Side-chain replacements in a minibinder against an AfsR/SARP family regulator

The target is an AfsR/SARP family transcriptional regulator from Actinomycetes, possibly a single domain of it.

Target sequence: MAAGPAPPTVRVEVLGPLRLLVDGAPVDVPGPKRRAALALLALAEGRIVTLDRLVDALWPSEVPESGRQALHNHVSRLRAHLGPAAARLETRHDGYRLALGDDELDVAQARASLATARATARR

Starting binder: SSLSREEGVEALYSGRARATVAEDGSVILIYKDDDGNVQSYRFNGERWVPSSMSPEKARRYYDLQIQ

Folding the sequences together gives this model.
């Protein structure tokens, strides 16, 4: 791990239109399948999403023979969109993961706020 | 017919709903009702409202997201 400037910030919003922010700036992610891949990776909250699951979600009716290569290309483009934060999107032997903390994903923040509100209401 | 933001988030994290993404990149919840039929909802910024996804497509996404 290099010691250097502050790590880039990342945020993904999946409640409403999909948004990707890097260092606070919105980044365009063109294409519905690429956006779907980003959203699925974000919804996994740092868990590995297998190649088979990603391919099946992006091509739910029939997976083209080039489906795995098309997925790898979408991931490569997602890394380009992440720019300085590209390391957050990790290749693993069985798939990909997007490293996000709870404060970096709007739906995870909503879950945490809901848990707090329920605990308070019980009192 | 709509769900509050909290109801949809709770359904997702409790496992009663599955998530997929619409063509415009928005999250779609696929919620299974008591009769086993799937319903799809889109978050409009305030509430989860019925989406325009066909029941057949919603069922396909639900079956792919189980596990």
């Amino acid at each position: 791990m290099a010691a250097g400037p502050a790590p880039p910030t990342v945020r993904v919003e999946v409640l409403g239109p999909l948004r990707l922010l890097v260092d606070g700036a919105p980044v365009d992610v063109p294409g519905p399948k690429r956006r779907a891949a980003l959203a699925l990776l974000a919804l996994a909250e740092g868990r590995i999403v297998t190649l088979d699951r990603l391919v099946d979600a992006l091509w739910p009716s029939e997976v083209p023979e080039s489906g795995r290569q098309a997925l790898h290309n979408h991931v490569s483009r997602l890394r380009a969109h992440l720019g300085p934060a590209a390391a957050r999107l990790e290749t693993r032997h069985d798939g990909y993961r997007l490293a996000l903390g709870d404060d970096e994903l709007d739906v995870a923040q909503a879950r945490a706020s809901l848990a707090t509100a329920r605990a308070t209401a019980r009192r | 017919s709509s769900l509050s933001r909290e109801e949809g988030v709770e359904a997702l994290y409790s496992g009663r709903a599955r998530a997929t993404v619409a063509e415009d990149g928005s999250v779609i919840l696929i919620y299974k009702d008591d009769d086993g039929n799937v319903q799809s909802y889109r978050f409009n910024g305030e509430r989860w409202v019925p989406s325009s996804m066909s029941p057949e497509k919603a069922r396909r996404y639900y079956d792919l997201q189980i596990q």

Every structure and outcome here is a computed view of the interface, with no laboratory measurement behind it.

Design 1. Ala19→Leu/Gln65→Ala changes a first-strand residue that grazes the target's Leu40 and Leu43, and a loop residue that grazes its Arg53. The predicted effect on binding is favorable, and this design becomes the incumbent. Leu19 rests against Leu43, the backbone of Ala65 hydrogen-bonds to Arg53, and the binder's Ile66 gains contact with the target's Leu40 and Val49. Better hydrophobic filling and a better seated tail are both plausible, but their shares cannot be separated.

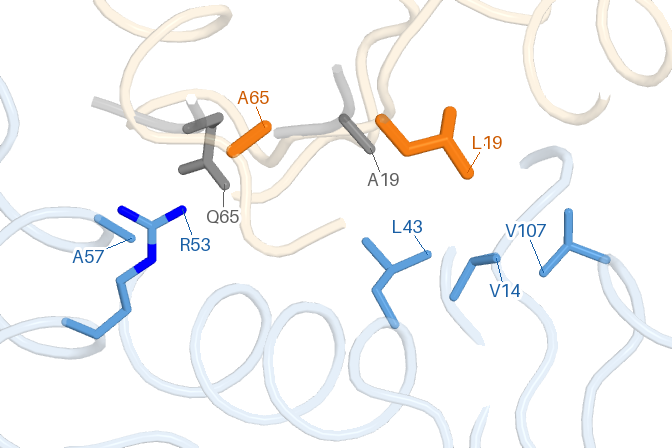
Ala19→Leu/Gln65→Ala near the target's Val14, Leu43, Arg53, Ala57 and Val107, with old side chains gray, new ones orange and target residues blue. Each close-up shows one of several predicted models, with close polar atoms joined by dashes; the text follows the consensus of the predictions, so the two can differ.

Design 2. Leu19→Ile/Ala65→Trp alters the same positions, which contact the target's Leu43 and Arg53, respectively. Compared with the incumbent, the pair is predicted to reduce affinity and is dropped. Ile19 still reaches Leu43, and Trp65 lies against the target's Leu40, Arg53 and Ala57. However, the backbone hydrogen bond disappears, and the binder's Ile66 loses Leu40, Val49 and Arg53. The indole may crowd out its neighbor, though Ile19 could also contribute.

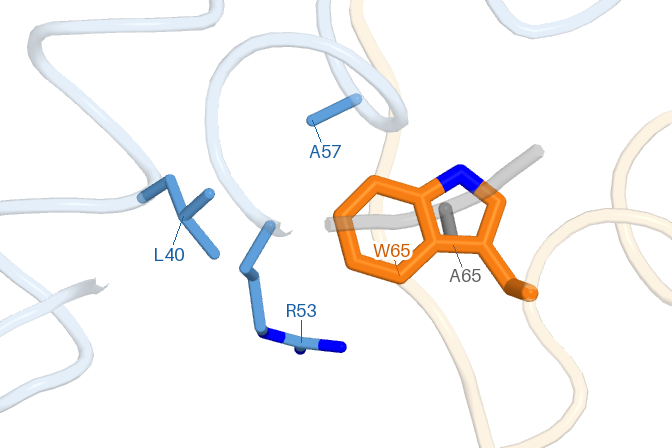
Ala65→Trp beside the target's Leu40, Arg53 and Ala57, with the old binder laid onto the new pose.

Design 3. Ala65→Pro replaces only the residue whose backbone bonds to the target's Arg53. With it in place, the target is predicted to be engaged less well, so alanine stays. Pro65 merely brushes Arg53, and the binder's Ile66 leaves the target's Val49. Proline and tryptophan both give up the hydrogen bond and disturb Ile66, suggesting that the local backbone arrangement matters here.

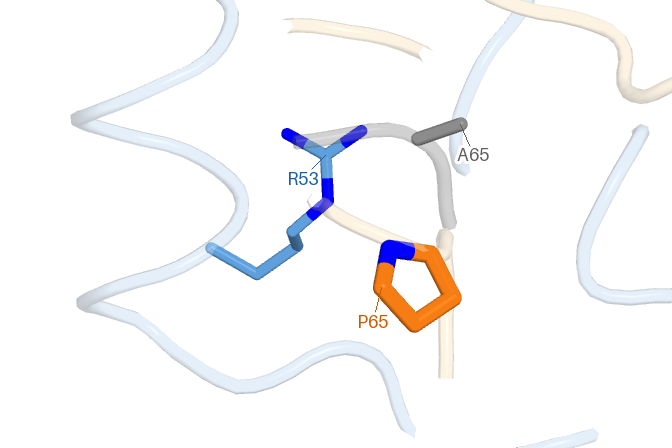
Ala65→Pro next to the target's Arg53.

Design 4. Glu10→Asn changes a residue in the binder's first helix that lies against the target's Arg118 and forms a salt bridge with it. For predicted binding, the replacement is strongly detrimental and is discarded. The complex can no longer be placed reliably, so there are no new contacts to read. Asparagine is both shorter and uncharged, and either difference could matter.

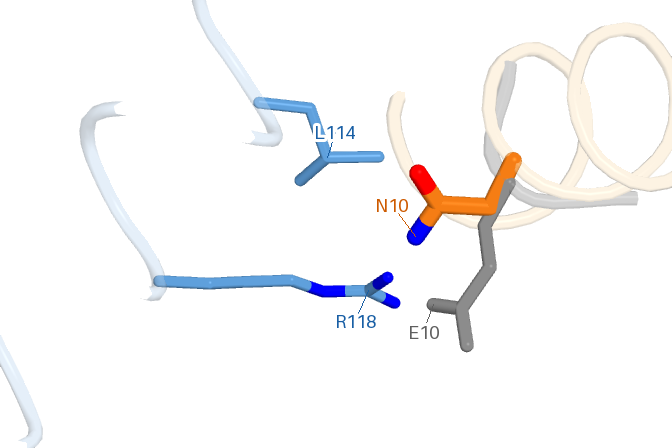
Glu10→Asn near the target's Leu114 and Arg118, with the variant laid onto the earlier design's pose.

Design 5. Glu10→Asp shortens the same partner of the target's Arg118 while keeping its charge. Relative to the incumbent, it greatly weakens the modelled association, and Glu10 stays. Again the binder finds no dependable position, so charge alone is evidently insufficient. Both replacements lack glutamate's reach and are poorer helix formers, which could explain their shared result.

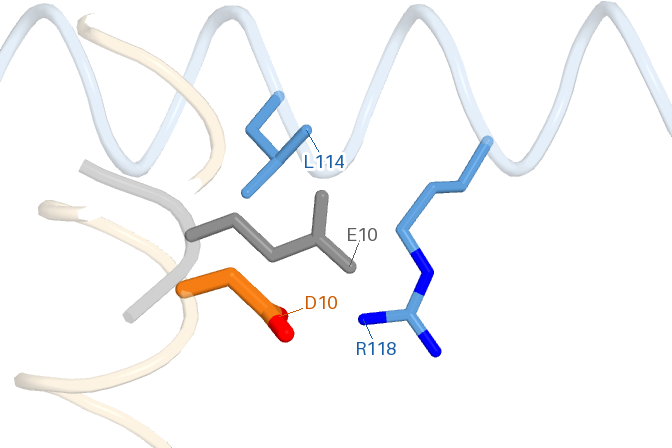
Glu10→Asp near the target's Leu114 and Arg118.

Design 6. Leu12→Gln/Tyr61→Glu replaces a first-helix residue that skims the target's Val107 and a second-helix ring that rests on its Pro60. The computed verdict is strongly unfavorable, and neither replacement is kept. No trustworthy arrangement of the complex emerges. Both changes exchange nonpolar surface for polar groups, which might harm the interface or the binder's fold, but neither can be singled out.

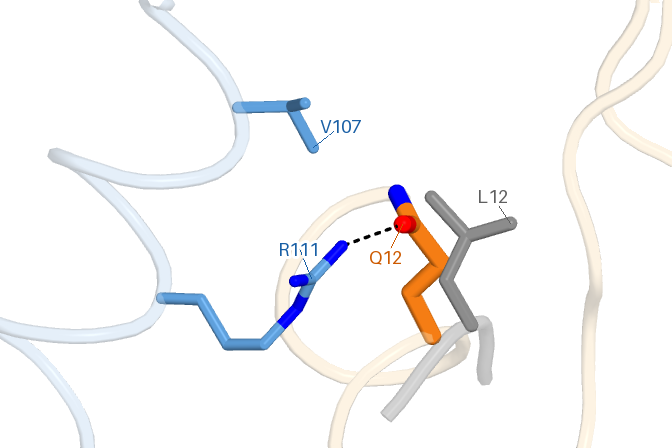
Leu12→Gln near the target's Val107 and Arg111.

Design 7. Ser14→Asp changes a first-helix residue with no consistent target contact. It is predicted to enhance affinity and joins the incumbent. Asp14 forms a salt bridge with the target's Arg118, and the backbone of the binder's Gln67 gains a hydrogen bond to the target's Arg47. The likely benefit is a carboxylate placed within reach of the arginine, one helical turn from Glu10, at no cost to an established side-chain contact.

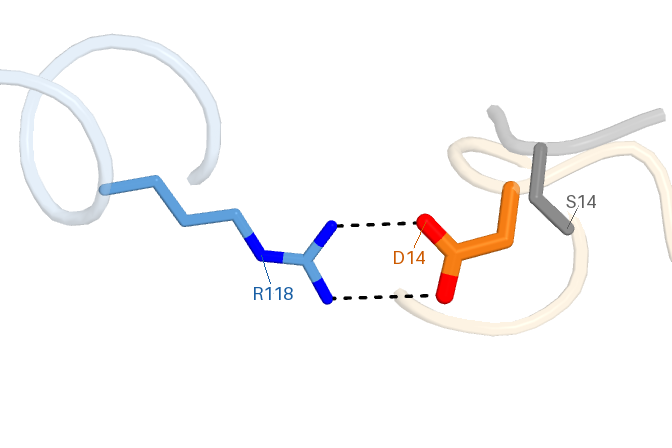
Ser14→Asp beside the target's Arg118.

Design 8. Tyr31→Leu replaces a second-strand residue that makes no lasting contact with the target. The target is engaged less well in the prediction, and tyrosine is retained. Leu31 also stays clear of the interface, yet the binder's Arg5 loses the target's Leu15, and its Leu64 loses Asp56 and Pro60. Such scattered losses suggest that the ring helps hold the binder in shape, although the target contacts cannot establish this.

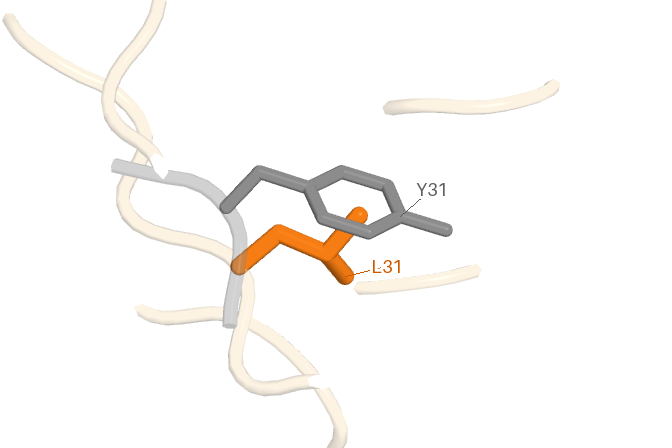
Tyr31→Leu, with no target residue close enough to be drawn.

Design 9. Arg5→Glu reverses the charge of a first-helix residue lying against the target's Leu15. The change is strongly detrimental to predicted binding and is set aside. Glu5 only grazes Leu15, and the backbone bond from the binder's Gln67 to the target's Arg47 is lost. Arginine's long aliphatic stem probably covers leucine better, and an extra acid beside the binder's Glu6 and Glu7 may also be unwelcome.

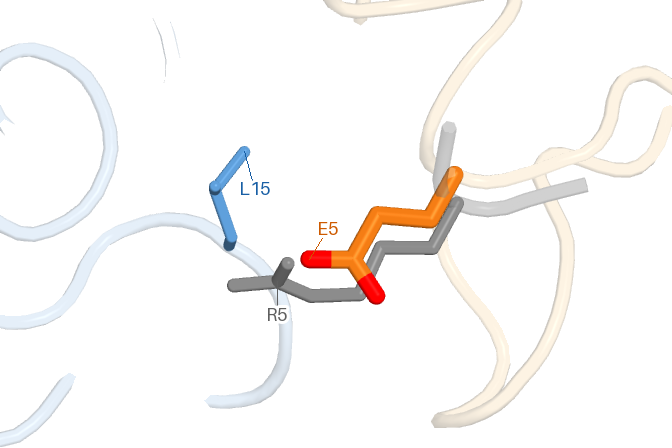
Arg5→Glu next to the target's Leu15.

Design 10. Tyr62→Trp enlarges a second-helix residue with no regular target contact. Relative to the incumbent, it strengthens the modelled association and is carried forward. Trp62 makes no regular target contact either, and the rest of the interface shows no change. The contacts do not explain the gain; better packing within the binder is only a possibility.

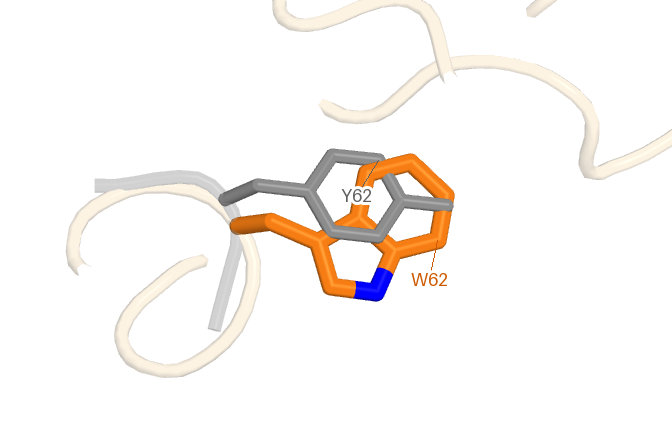
Tyr62→Trp, with no target residue near enough to show.

Design 11. Tyr61→Lys replaces the ring that rests on the target's Pro60. The predicted effect is unfavorable, so Tyr61 remains. Lys61 finds no steady partner. The binder's Glu23 and Arg60 also lose their hydrogen bonds to the target's Ser61 and Pro60 backbone, respectively, and its Leu64 leaves Asp56. Aromatic rings stack well against proline, and losing that support would fit both this result and the earlier design containing Glu61.

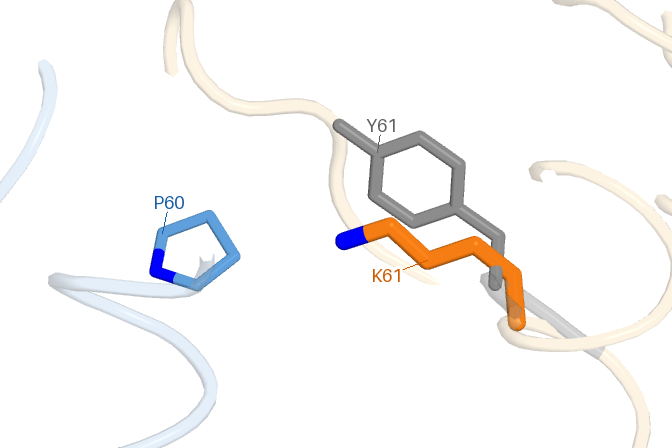
Tyr61→Lys near the target's Pro60.

Design 12. Asp24→Met/Ile66→Val changes a loop residue that brushes the target's Pro32 and a tail residue nestled among its Leu40, Ala44, Val49 and Arg53. The pair is predicted to reduce affinity sharply and is not adopted. Met24 only skims Pro32 and Arg35. Val66 keeps Leu40 and Ala44 but loses Val49 and Arg53, while the binder's Leu64 leaves the target's Pro60. Valine may underfill this site, though losing the loop aspartate could matter too.

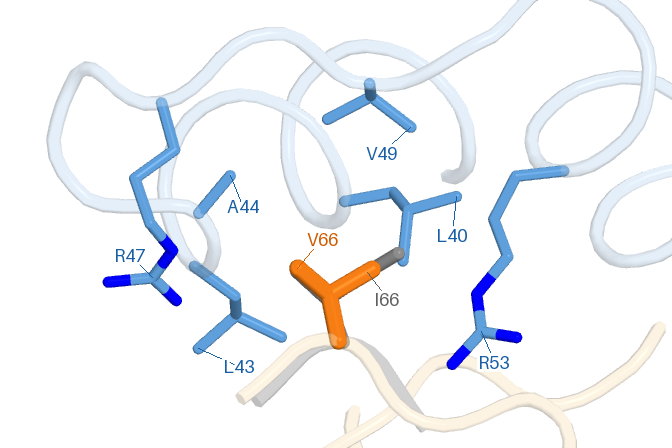
Ile66→Val among the target's Leu40, Leu43, Ala44, Arg47, Val49 and Arg53.

Design 13. Gly8→Val adds a side chain at a first-helix position without consistent target contact. With it, the target is predicted to be engaged better, and the design becomes the incumbent. Val8 touches the target's Leu15 only lightly. The binder's Phe43 shifts from Leu15 to Pro17, its Trp48 gains Gly16, and its Val9 loses Arg111. Replacing a flexible glycine may steady the helix and adjust how the neighboring strands meet this target loop.

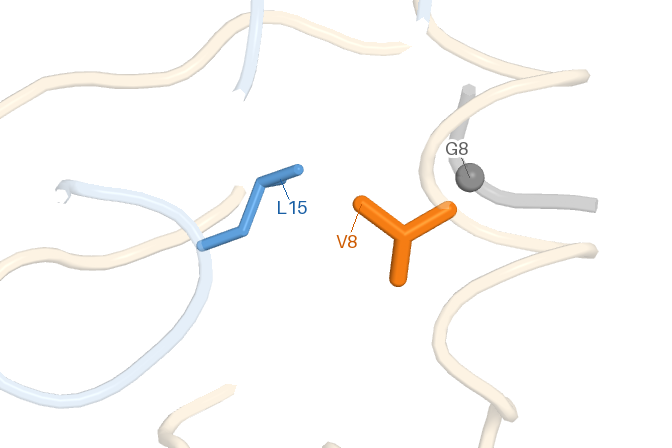
Gly8→Val beside the target's Leu15.

Design 14. Arg60→Ile/Gln67→Asn replaces the binder's arginine that bonds to the target's Pro60 backbone, and the terminal residue whose own backbone bonds to Arg47. For predicted binding the pair is about neutral, and the incumbent stands. Asn67 preserves its bond, as a backbone interaction allows. Ile60 only brushes Pro60, while the binder's Val21 and Leu64 lose the target's Ala39 and Ala57, respectively. The arginine's bond appears dispensable, unless the replacements offset each other.

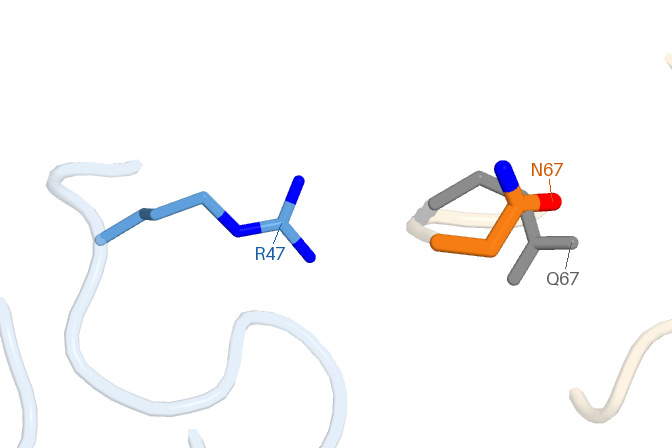
Gln67→Asn next to the target's Arg47.

Design 15. Gln67→Tyr puts a ring on the terminal residue, whose backbone bonds to the target's Arg47. It weakens the modelled association relative to the incumbent, so glutamine stays. Tyr67 lies against the target's Leu43, Glu45, Val107 and Arg111 and hydrogen-bonds to Arg111. But the Arg47 bond goes, as do the links from the binder's Glu23, Arg60 and Tyr61 to the target's Pro60–Ser61 loop. Accommodating the ring may pull the binder away from that loop.

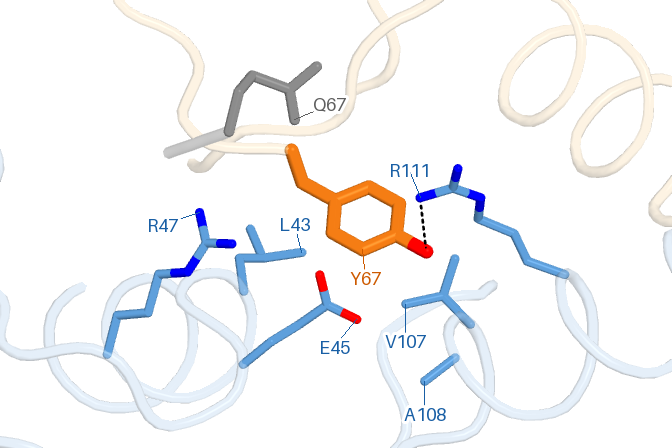
Gln67→Tyr among the target's Leu43, Glu45, Arg47, Val107, Ala108 and Arg111.

Design 16. Leu19→Pro replaces the strand residue now touching the target's Leu43 and Val107. The prediction is strongly unfavorable, and leucine is kept. Pro19 retains only Leu43, and the binder's Trp48, Leu64 and Ile66 lose the target's Gly16, Ala57 and Leu43, respectively. Proline has less reach and lacks a backbone amide hydrogen, so it probably both underfills the site and distorts the strand.

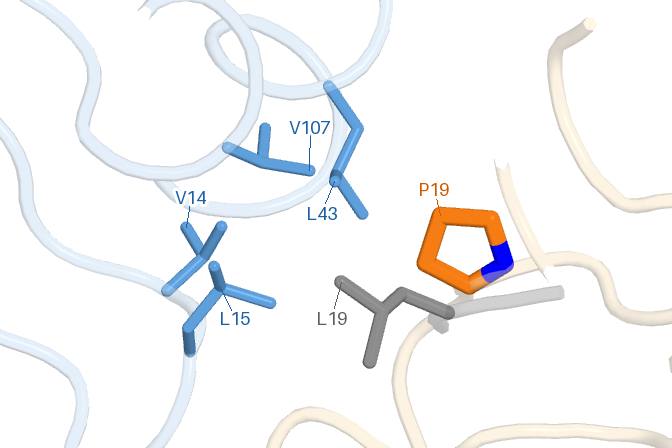
Leu19→Pro near the target's Val14, Leu15, Leu43 and Val107.

Design 17. Gly25→Ser adds a side chain at the start of the second strand, where glycine skims the target's Leu18, Pro32 and Arg35. It is predicted to reduce affinity and is dropped. Ser25 contacts Pro32 and hydrogen-bonds to its backbone, and the binder's Ile66 gains the target's Val49. However, the binder's Val27 loses Val14, its Trp48 loses Gly16, and its Arg60 loses the bond to Pro60. Glycine may permit a turn or close approach that serine hinders.

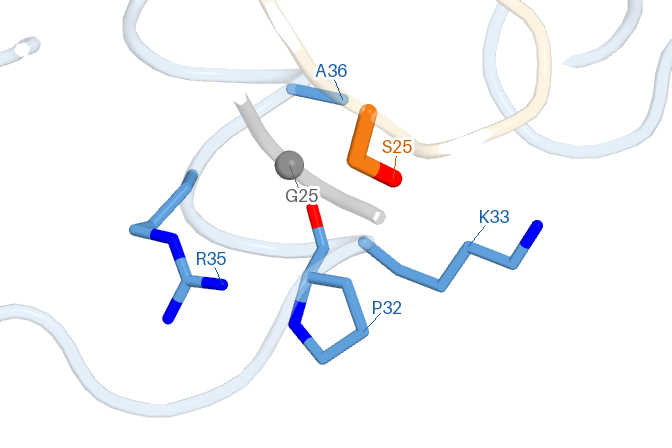
Gly25→Ser beside the target's Pro32, Lys33, Arg35 and Ala36.

Design 18. Leu19→Tyr enlarges the side chain that meets the target's Leu43 and Val107. The target is engaged far less well in the prediction, and Leu19 stays. Tyr19 keeps both partners and adds the target's Val14, but the binder's Trp48 loses Gly16, and its Leu64 loses Asp56 and Ala57. The ring probably props the surfaces apart. Together with the proline result, this suggests a site sensitive to shape, for which leucine is well suited.

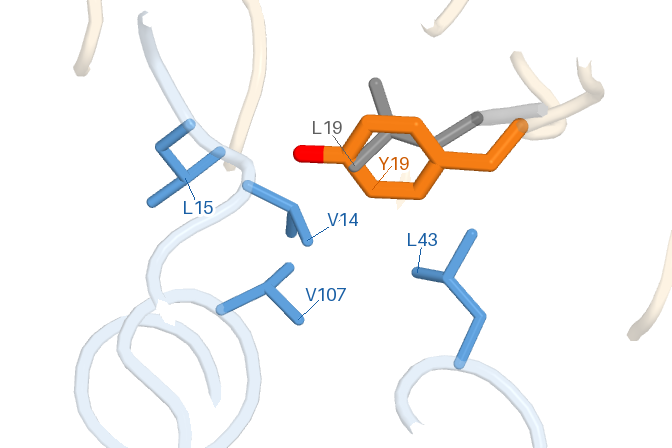
Leu19→Tyr near the target's Val14, Leu15, Leu43 and Val107.

Design 19. Phe43→Lys replaces a third-strand ring lying over the target's Gly16 and Pro17. For predicted binding it is detrimental, and the incumbent is unchanged. Lys43 retains Gly16 but loses Pro17. The binder's Val9 regains the target's Arg111, while its Trp48 and Leu64 lose Gly16 and Ala57, respectively. As at position 61, a flexible charged chain seems a poor substitute for an aromatic face against proline.

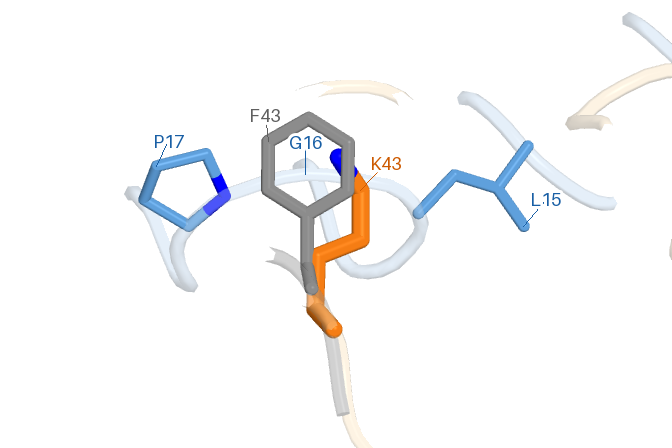
Phe43→Lys beside the target's Leu15, Gly16 and Pro17.

The best design overall is design 13, which carries Gly8→Val/Ser14→Asp/Ala19→Leu/Tyr62→Trp/Gln65→Ala. It is predicted to bind far better than the starting binder, and its interface is modelled with confidence.

Final binder: SSLSREEVVEALYDGRARLTVAEDGSVILIYKDDDGNVQSYRFNGERWVPSSMSPEKARRYWDLAIQ

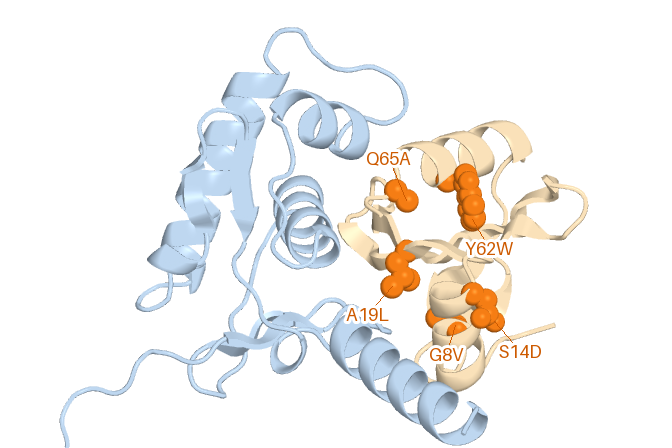
The whole final complex, with the target pale blue, the binder pale orange and side chains that differ from the start shown as orange spheres.

The predictions favor a binder that covers the target's hydrophobic surface with well-fitted aliphatic side chains: Leu19 against Leu43 and Val107, Val21 against Ala36, Ala39 and Leu40, and Ile66 against Leu40, Leu43 and Ala44. The target's Leu15–Pro17 loop is best served by the binder's long Arg5 and aromatic Phe43, alongside Trp48, and its Pro60 by the ring of Tyr61. Val21 and Trp48 are never replaced, so their importance rests on contacts alone, as does that of Val9, Tyr13 and Leu64.

Near the target's Leu114 and Arg118, the predictions favor glutamate at binder position 10 and aspartate at 14. In the final model Asp14 holds the salt bridge, while Glu10 lies against Leu114. In the binder's tail, Ala65 and Gln67 preserve backbone hydrogen bonds to the target's Arg53 and Arg47. Gly25, Val8, Tyr31 and Trp62 are also preferred despite little direct contact, perhaps for their effect on the binder's shape.

The changes to avoid, on these predictions, are proline at binder positions 19 or 65, tyrosine at 19 or 67, probably tryptophan at 65, a shorter residue at 10, an acid at 5, and lysine in place of the rings at 43 and 61. A new local contact is favored only when the rest of the interface stays well seated.